Biochemist: The target is Immunity protein 50 of a polymorphic toxin system, from Xanthomonadales: MKLVGFSISEDFIALQRSPDHYDLHNNFEFQGLSYNPTQRTLDLRWRRGVGGWVKPMEPSELLLSFTGVYLFKAQERDPAIPFTEDDCLDSIGFIWDELVAEMRGFTSNQPGEGCTHLVATFMSGFSIKVGADSVVLHSAGGA

The starting design is an 80-residue minibinder: MSEPQKARARLAYPSPDATKYGYGEYNATVLSRDGDRVVIEIDGEEYDATIEEERVLRLMVTFTDPDGDEYAFSLELLPQ

In silico complex, binder last:
């Protein structure tokens, strides 16, 4: 998978586009996804959080736009966890392609040979796995 | 909380001149709590912190280190 113009941080929680650092765990709230299997697209969307530590200069929205999607899996949340935890990304990163059933854990913060499936896990236990040709980071709003 | 609570600390914000902690993950412990005040340990050093937000699985805390640098961390509470 080609990451177009951005990278994932070494702590697996942020999207980086120098000089910008977008902390998806602490500073943004996940809004949901749109999967179109016939167009082979997946969109993941965040909005800027409202906590007092969140800088007003953060973009108001972030979008990860996947194209050429050939794998999409989702794992349901833990029913015991309050729904308020569904908007908090736990971690995002890449896993070995051969670990087809695995929806947690990471091998790398960047794609490589045999390690091209992206996994995003949320504090509620909700998880997604994506295999795609490329992904672009879009930001909107903010200062 | 009567026992130390292990936590996974992830830096949300350093003040502009802060040098002690960079972006990353740290082993932490919640040592004690009194209302919105908490004593935490990160990498063997203790801080008097304020709880800014409390969720079921995590605390958002802020503190100032002895050098005057400000930090915000999420503390993911780990199973005992």
């Amino acid at each position: 998978m080609k990451l177009v113009g951005f990278s994932i941080s070494e702590d697996f929680i942020a999207l980086q586009r120098s000089p910008d650092h977008y902390d998806l765990h602490n500073n943004f709230e996940f809004q949901g996804l749109s999967y179109n299997p016939t167009q082979r697209t997946l969109d993941l969307r965040w909005r800027r959080g409202v906590g007092g530590w969140v800088k007003p200069m953060e973009p108001s929205e972030l979008l990860l736009s996947f194209t050429g999607v050939y794998l999409f899996k989702a794992q349901e949340r833990d029913p015991a966890i309050p729904f308020t935890e569904d908007d908090c990304l736990d971690s995002i990163g890449f896993i070995w392609d051969e670990l087809v059933a695995e929806m947690r854990g990471f091998t790398s913060n960047q794609p490589g040979e045999g390690c091209t499936h992206l996994v995003a896990t949320f504090m509620s236990g909700f998880s997604i796995k994506v295999g795609a040709d490329s992904v672009v980071l879009h930001s909107a709003g903010g200062a | 909380m009567s026992e130390p609570q292990k936590a996974r600390a992830r830096l949300a914000y350093p003040s502009p001149d802060a040098t002690k902690y960079g972006y990353g993950e740290y082993n932490a412990t919640v040592l004690s709590r009194d209302g919105d005040r908490v004593v935490i340990e990160i990498d063997g050093e203790e801080y008097d912190a304020t709880i800014e937000e409390e969720r079921v699985l995590r605390l958002m805390v802020t503190f100032t280190d002895p050098d005057g640098d400000e930090y915000a961390f999420s503390l993911e509470l780990l199973p005992q």

Where do they meet?

Structural biologist: The binder's strands and loops cover a site made largely of target loops. The target offers nonpolar surfaces at Trp53, Ile81, Cys88 and Met123, polar groups at His25 and Asn26, and acids at Glu85, Asp87 and Asp90. Every structure and binding outcome here is computed, with nothing measured.

Biochemist: The first trial is M60L. The binder's Met60 rests against target Trp53. What does leucine do?

Structural biologist: Predicted affinity decreases, and the binder cannot be placed reliably. Branched leucine may fit beside the indole ring less well than flexible methionine.

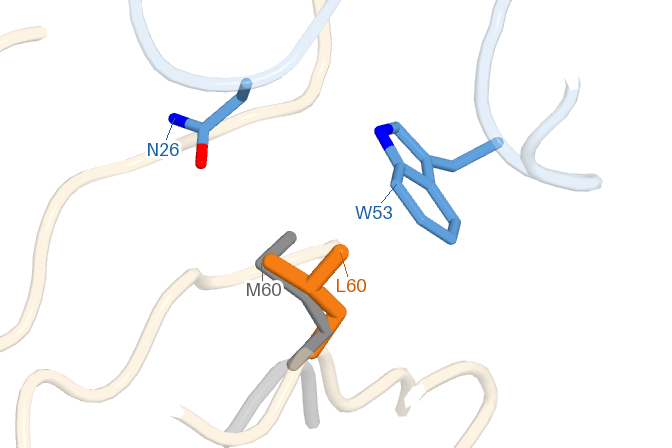
M60L near target Asn26 and Trp53, with the old side chain gray, the new one orange and target residues blue. Here and below, any dashes link polar atoms that lie close in one sampled model; a bond that most other predictions lack is treated as absent in the text.

Biochemist: And M60R, at the same contact with Trp53?

Structural biologist: It is predicted to impair binding. Arginine still meets target Trp53, which gains binder Ala12 but loses Glu53, and binder Ser74 loses its hydrogen bond to target Asn26. A charged tip may unsettle this patch.

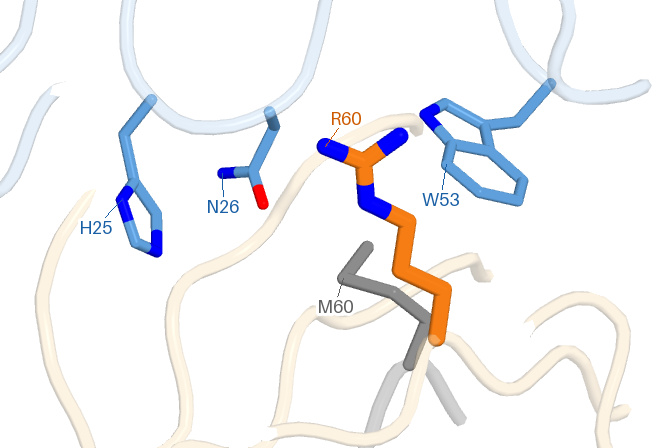
M60R with target His25, Asn26 and Trp53.

Biochemist: Next come R37D, V56E and S74T together. In the binder, Arg37 has no stable contact, Val56 touches target Pro82, and Ser74 hydrogen-bonds to target His25 and Asn26.

Structural biologist: Predicted affinity decreases sharply, and no dependable arrangement emerges. This trial alone cannot separate the two new acids from the bulkier threonine.

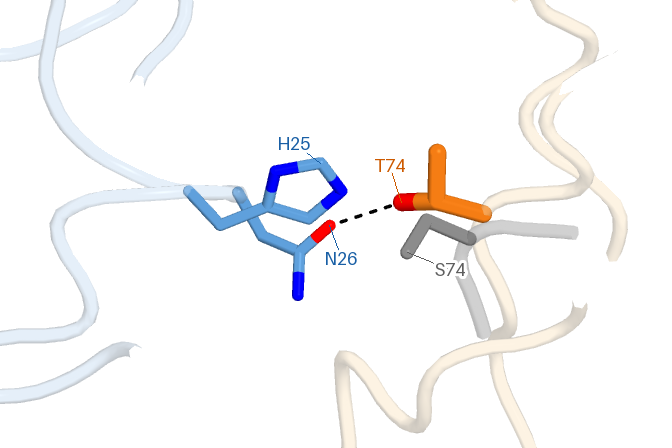
S74T with target His25 and Asn26.

Biochemist: What about Y13W? The binder's Tyr13, on strand 1, lies against target Lys55.

Structural biologist: This substitution is predicted to impair binding. The larger ring still lies against Lys55, so the contacts don't explain the loss.

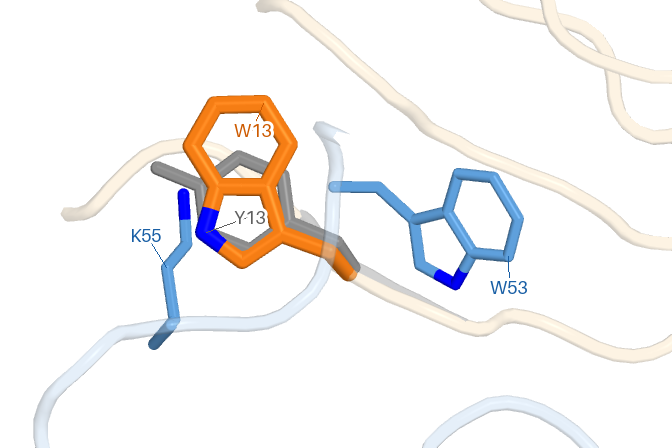
Y13W beside target Trp53 and Lys55.

Biochemist: Now R8Y, Y23E and R55P. Binder Arg8 forms a salt bridge with target Asp90, and Tyr23 touches target His21. Binder Arg55 engages the target's Thr84 backbone, Glu85 and Asp87.

Structural biologist: There is a large decrease in predicted affinity, with the binder's placement uncertain. Losing positive charge near target acids, losing an aromatic contact, or putting proline in strand 4 could each contribute.

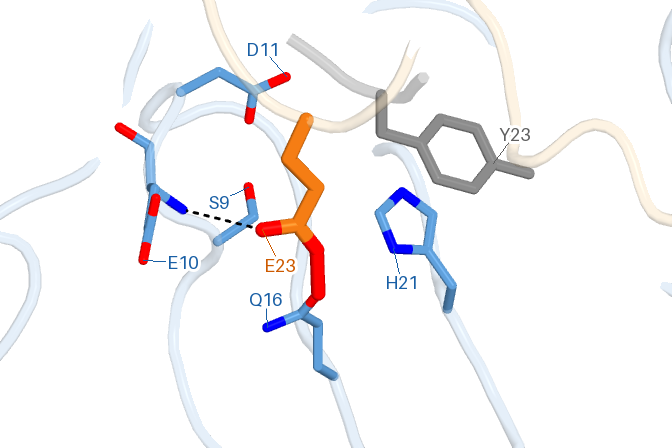
Y23E near target Asp11, Gln16 and His21.

Biochemist: What does S74T do alone, where serine bonds to target His25 and Asn26?

Structural biologist: It is predicted to impair binding severely, leaving no trustworthy model of the complex. Threonine keeps the hydroxyl but adds a methyl, which probably crowds the site or misdirects the hydrogen bonds. That could suffice to explain the earlier combination containing it.

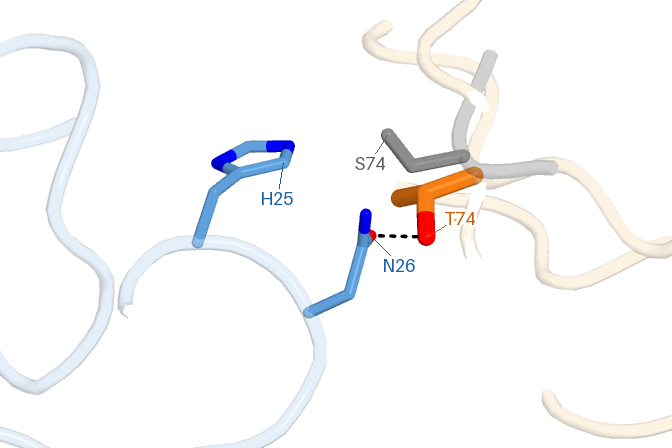
S74T facing target His25 and Asn26.

Biochemist: How does M60Y fare, replacing the methionine against target Trp53 with a ring?

Structural biologist: Predicted affinity decreases. Tyrosine touches target Asn26 and Trp53, and binder Arg58 reaches target Met123, but binder Arg55 loses its bond to the target's Thr84 backbone. Slender, neutral methionine may be easier to accommodate than any of these replacements.

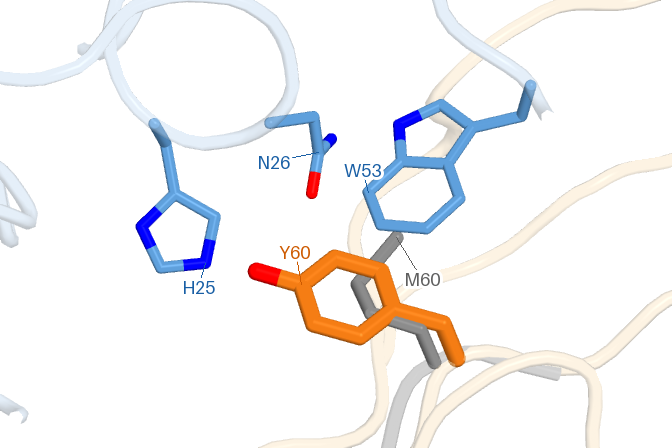
M60Y among target His25, Asn26 and Trp53.

Biochemist: And P4K, at a binder loop proline with no lasting target contact?

Structural biologist: Predicted affinity is essentially unchanged. Lysine finds no partner either, which probably explains it. The starting sequence remains the best design so far.

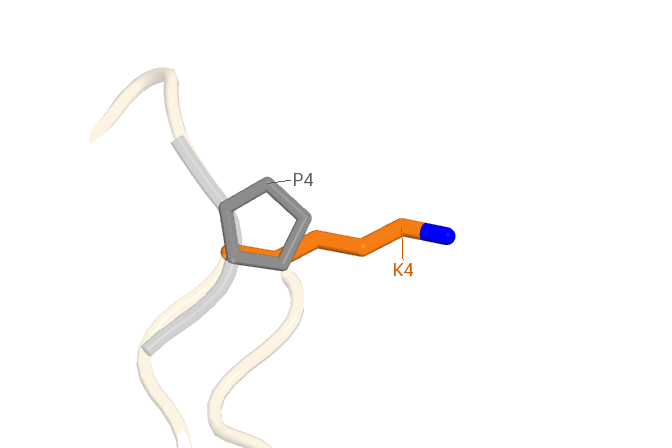
P4K, with no target residue close enough to draw.

Biochemist: Next are R33Q, L57K and E76V. Binder Arg33 has no regular partner, Leu57 touches target Ile81 and Met123, and Glu76 touches target Met123 while sitting near the like charge of Asp90.

Structural biologist: Predicted affinity increases, making this the best design so far. Gln33 stays unengaged, Lys57 retains target Ile81, and Val76 grazes target His25 and Met123. Binder Arg8 loses its salt bridge, and Ser74 its bond to target Asn26. Removing a poorly compensated charge near Asp90 might help, but no single substitution can take the credit.

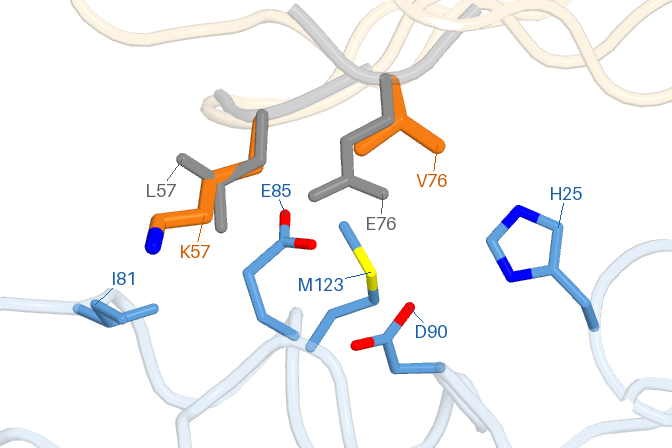
L57K and E76V with target His25, Ile81, Glu85, Asp90 and Met123.

Biochemist: On that background, what about P14A? This strand 1 proline has no persistent target contact.

Structural biologist: It is predicted to improve binding and is carried forward. Alanine makes no steady contact itself, but nearby binder Ala12 now meets target Trp53. Removing proline's backbone constraint may let the strand settle better.

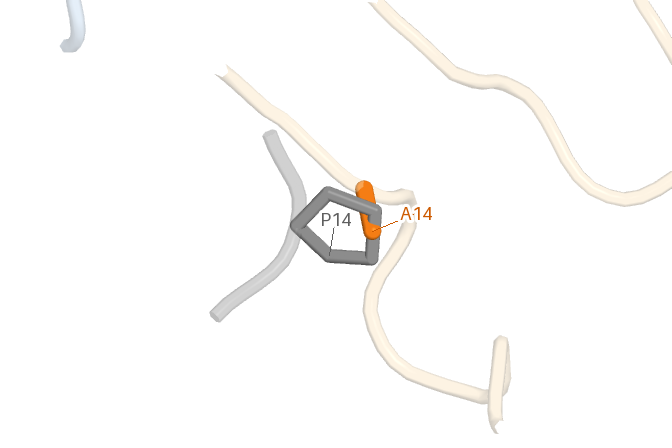
P14A, with no target residue within drawing range.

Biochemist: Then R10V. Binder Arg10 lies against target Ile13 and His25, hydrogen-bonds to His25 and the Asp90 backbone, and pairs with Asp90's charge.

Structural biologist: Predicted affinity decreases. Valine keeps only the packing against His25, and binder Glu52 loses target Trp53. A short hydrocarbon presumably cannot replace arginine's reach and polar tip.

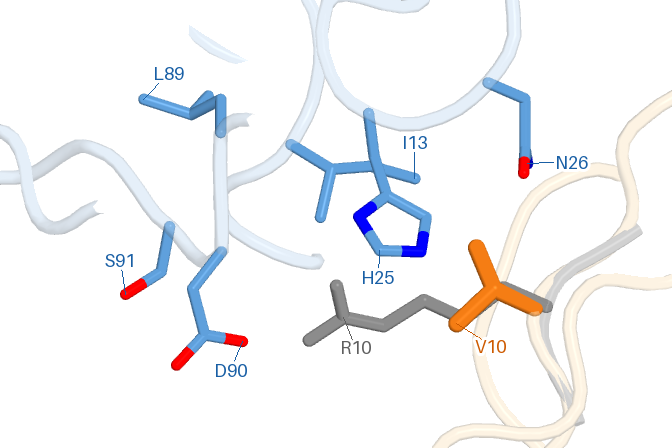
R10V near target Ile13, His25, Asp90 and Ser91.

Biochemist: What happens with R58M? Binder Arg58, on strand 5, leans on target Cys88.

Structural biologist: Predicted affinity increases, so Met58 joins the best design so far. It keeps the Cys88 contact. Binder Arg55 adds a salt bridge to target Glu85 and packing against Cys88, and binder Arg10 hydrogen-bonds to target Ser91, though Ala12 leaves target Trp53. A neutral chain may suit the cysteine while letting Arg55 approach the acids.

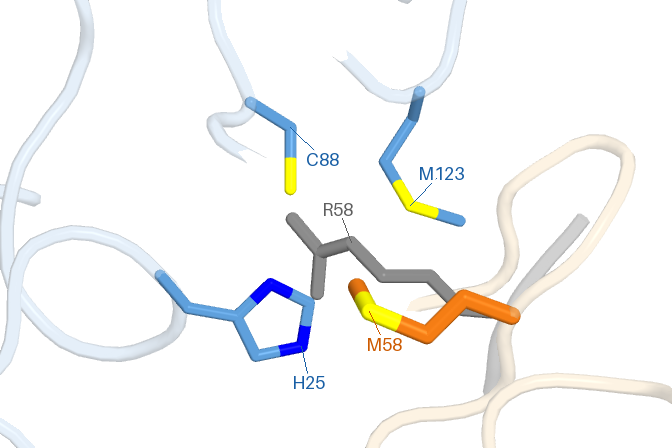
R58M with target His25, Cys88 and Met123.

Biochemist: Now L11I, Y23D and V56R. Binder Leu11 skims target Asp23 and Asn26, Tyr23 meets target His21, and Val56 sits against target Pro82 and Glu85.

Structural biologist: Together they are predicted to impair binding greatly, and the binder has no reliable position. Charges at two packing positions may be responsible, though the isoleucine cannot be excluded.

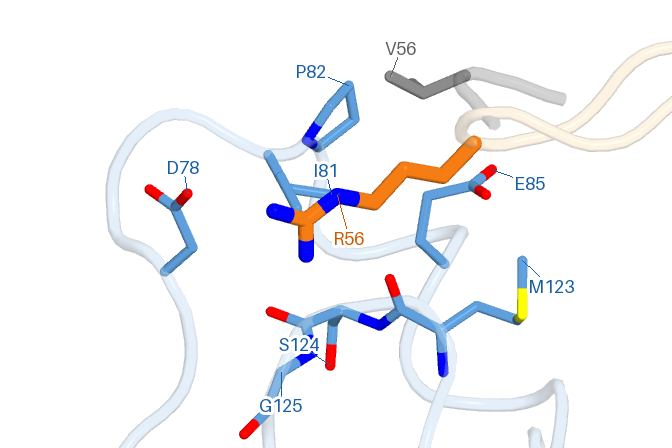
V56R laid onto the earlier design's pose, near target Ile81, Pro82 and Glu85.

Biochemist: And V76D, where valine only brushes target His25 and Met123?

Structural biologist: Predicted affinity stays about level, and valine is retained. Aspartate touches and hydrogen-bonds to target His25 but sits near Asp90's negative charge. Binder Arg10 loses its Asp90 bonds and His25 packing, while Ala12 gains a backbone hydrogen bond with target Asn27 and Tyr13 meets target Trp53. Gains and losses plausibly cancel.

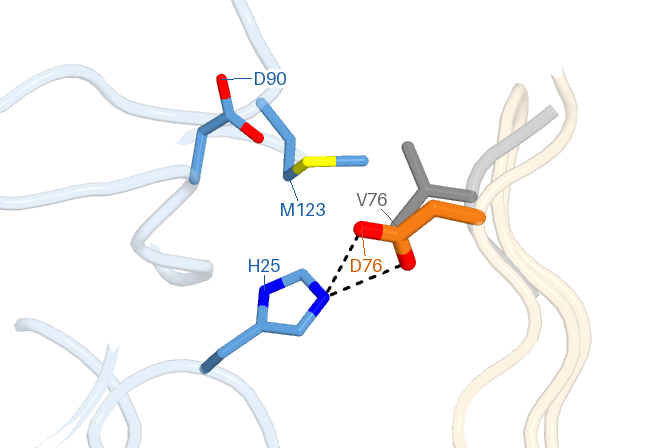
V76D beside target His25, Asp90 and Met123.

Biochemist: What of R55I? Binder Arg55 now bonds to the target's Thr84 backbone, lies along Glu85 and Cys88, and forms salt bridges with Glu85 and Asp87.

Structural biologist: Predicted affinity decreases steeply, with no well-defined complex. Isoleucine's side chain offers neither charge nor hydrogen bonds, suggesting that arginine anchors the binder to this acidic stretch.

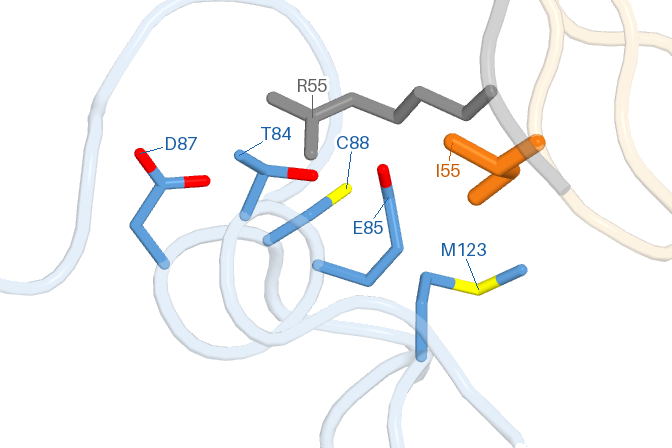
R55I near target Thr84, Glu85, Asp87 and Cys88.

Biochemist: How about Y23L with V56L? These binder loop positions touch target His21 and target Pro82 and Glu85, respectively.

Structural biologist: The pair is predicted to impair binding strongly. Leu23 keeps His21, while Leu56 adds target Ile81 and a backbone hydrogen bond with Glu85. Binder Arg8 regains target Asp90 and Val76 settles against target Met123, though Arg55 loses target Cys88. These contacts don't account for so large a loss.

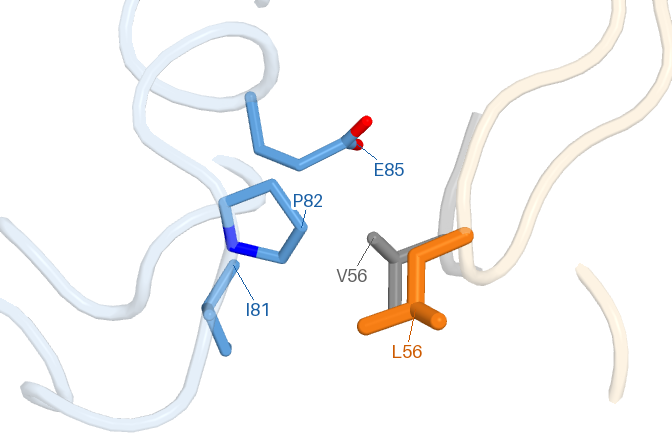
V56L with target Ile81, Pro82 and Glu85.

Biochemist: Next, E25S and E53V. Binder Glu25 lacks a consistent contact, and Glu53 rests on target Trp53.

Structural biologist: They are predicted to improve binding, and both are kept. Ser25 lightly touches target Asp11, and Val53 stays on Trp53. Binder Ser74 gains packing against target His25, while Arg55 loses its salt bridge to target Glu85 and Val56 leaves target Pro82. Valine may suit the indole better, or shedding negative charge may suit this acidic site; the trial cannot distinguish them.

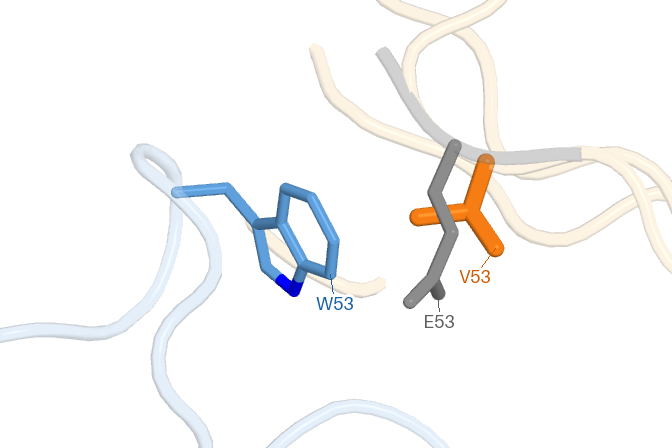
E53V against target Trp53.

Biochemist: What does A12S do? The binder's alanine sits against target Asn26.

Structural biologist: Predicted affinity decreases by a wide margin. Serine keeps that contact and adds a hydrogen bond to target Asn27, so the contacts offer no explanation. Possibly, stripping water from the hydroxyl costs more than the bond repays.

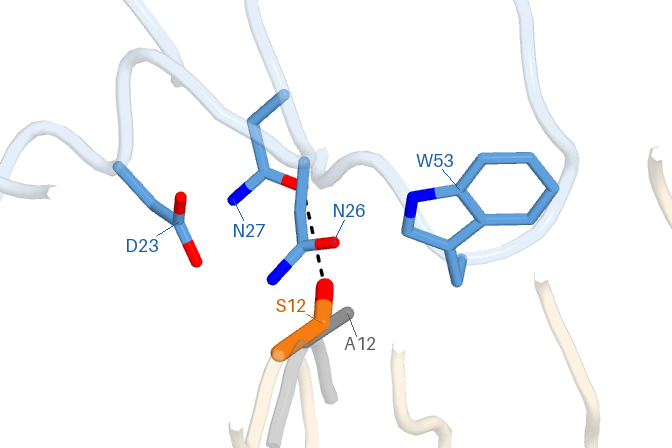
A12S among target Asp23, Asn26, Asn27 and Trp53.

Biochemist: And K57L with M58R, restoring the starting residues? Binder Lys57 grazes target Ile81, Glu85 and Met123, and Met58 contacts target Cys88.

Structural biologist: This is predicted to impair binding, so neither is kept. Leu57 meets target Ile81, while Arg58 pairs with target Glu85 and touches Cys88 and Met123. Binder Arg55 regains its Glu85 salt bridge but loses target Thr84 and Asp87. Target Trp53 trades binder Glu52 for Ala12, and Val56 recovers target Pro82. The extra arginine may disturb Arg55, consistent with the earlier R58M result, although leucine's share is unknown.

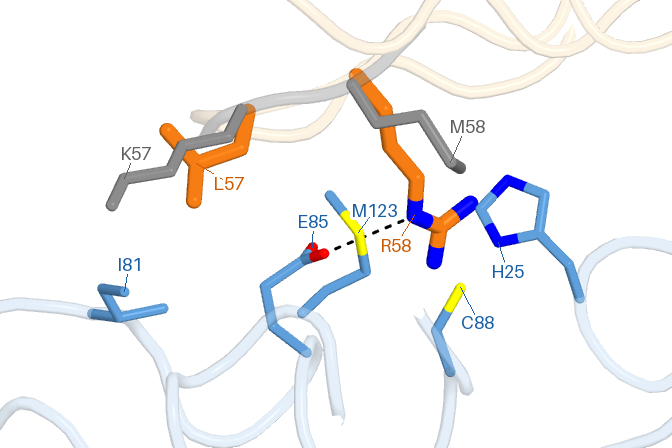
M58R and K57L near target Ile81, Glu85, Cys88 and Met123.

Biochemist: Which design comes out best overall?

Structural biologist: The one carrying P14A, E25S, R33Q, E53V, L57K, R58M and E76V. Its interface is confidently modelled, and its predicted binding is far better than at the start.

Its sequence is: MSEPQKARARLAYASPDATKYGYGSYNATVLSQDGDRVVIEIDGEEYDATIEVERVKMLMVTFTDPDGDEYAFSLVLLPQ

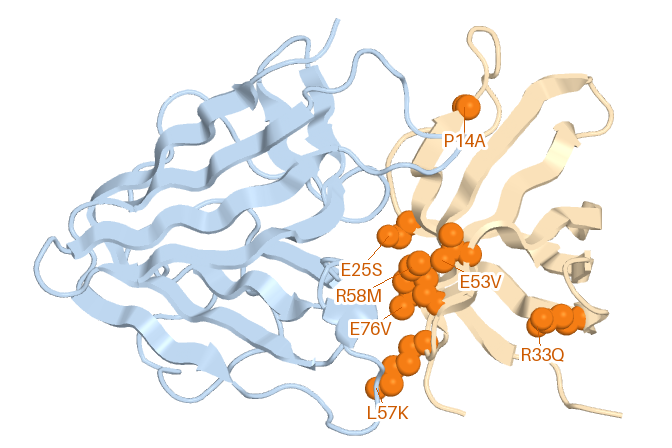
The whole final complex, with the target pale blue, the binder pale orange and side chains that differ from the start as orange spheres.

Biochemist: So what does this target want from a binder?

Structural biologist: The predictions favor arginine at binder position 55, engaging the target's Thr84 backbone and Asp87, and at position 10, reaching across target Ile13 and His25 to Asp90 and Ser91. Positive charge needs a suitable place, though: at position 58, beside target Cys88, methionine is preferred.

Around target Trp53, they favor a cluster of binder Tyr13, Glu52, Val53, Met60 and Ala72, with methionine preferred over leucine, arginine or tyrosine at 60, and tyrosine over tryptophan at 13. Near target His25 and Asn26, they favor small side chains, namely binder Ser74 and Ala12, where even an added methyl or hydroxyl, respectively, is very costly.

They also favor alanine over proline at binder position 14, and keeping Tyr23 and Val56, although those two change only in combinations. The substitutions to avoid, by these predictions, are those that remove the anchoring arginines or enlarge the small residues facing Asn26, even when the model shows an extra hydrogen bond.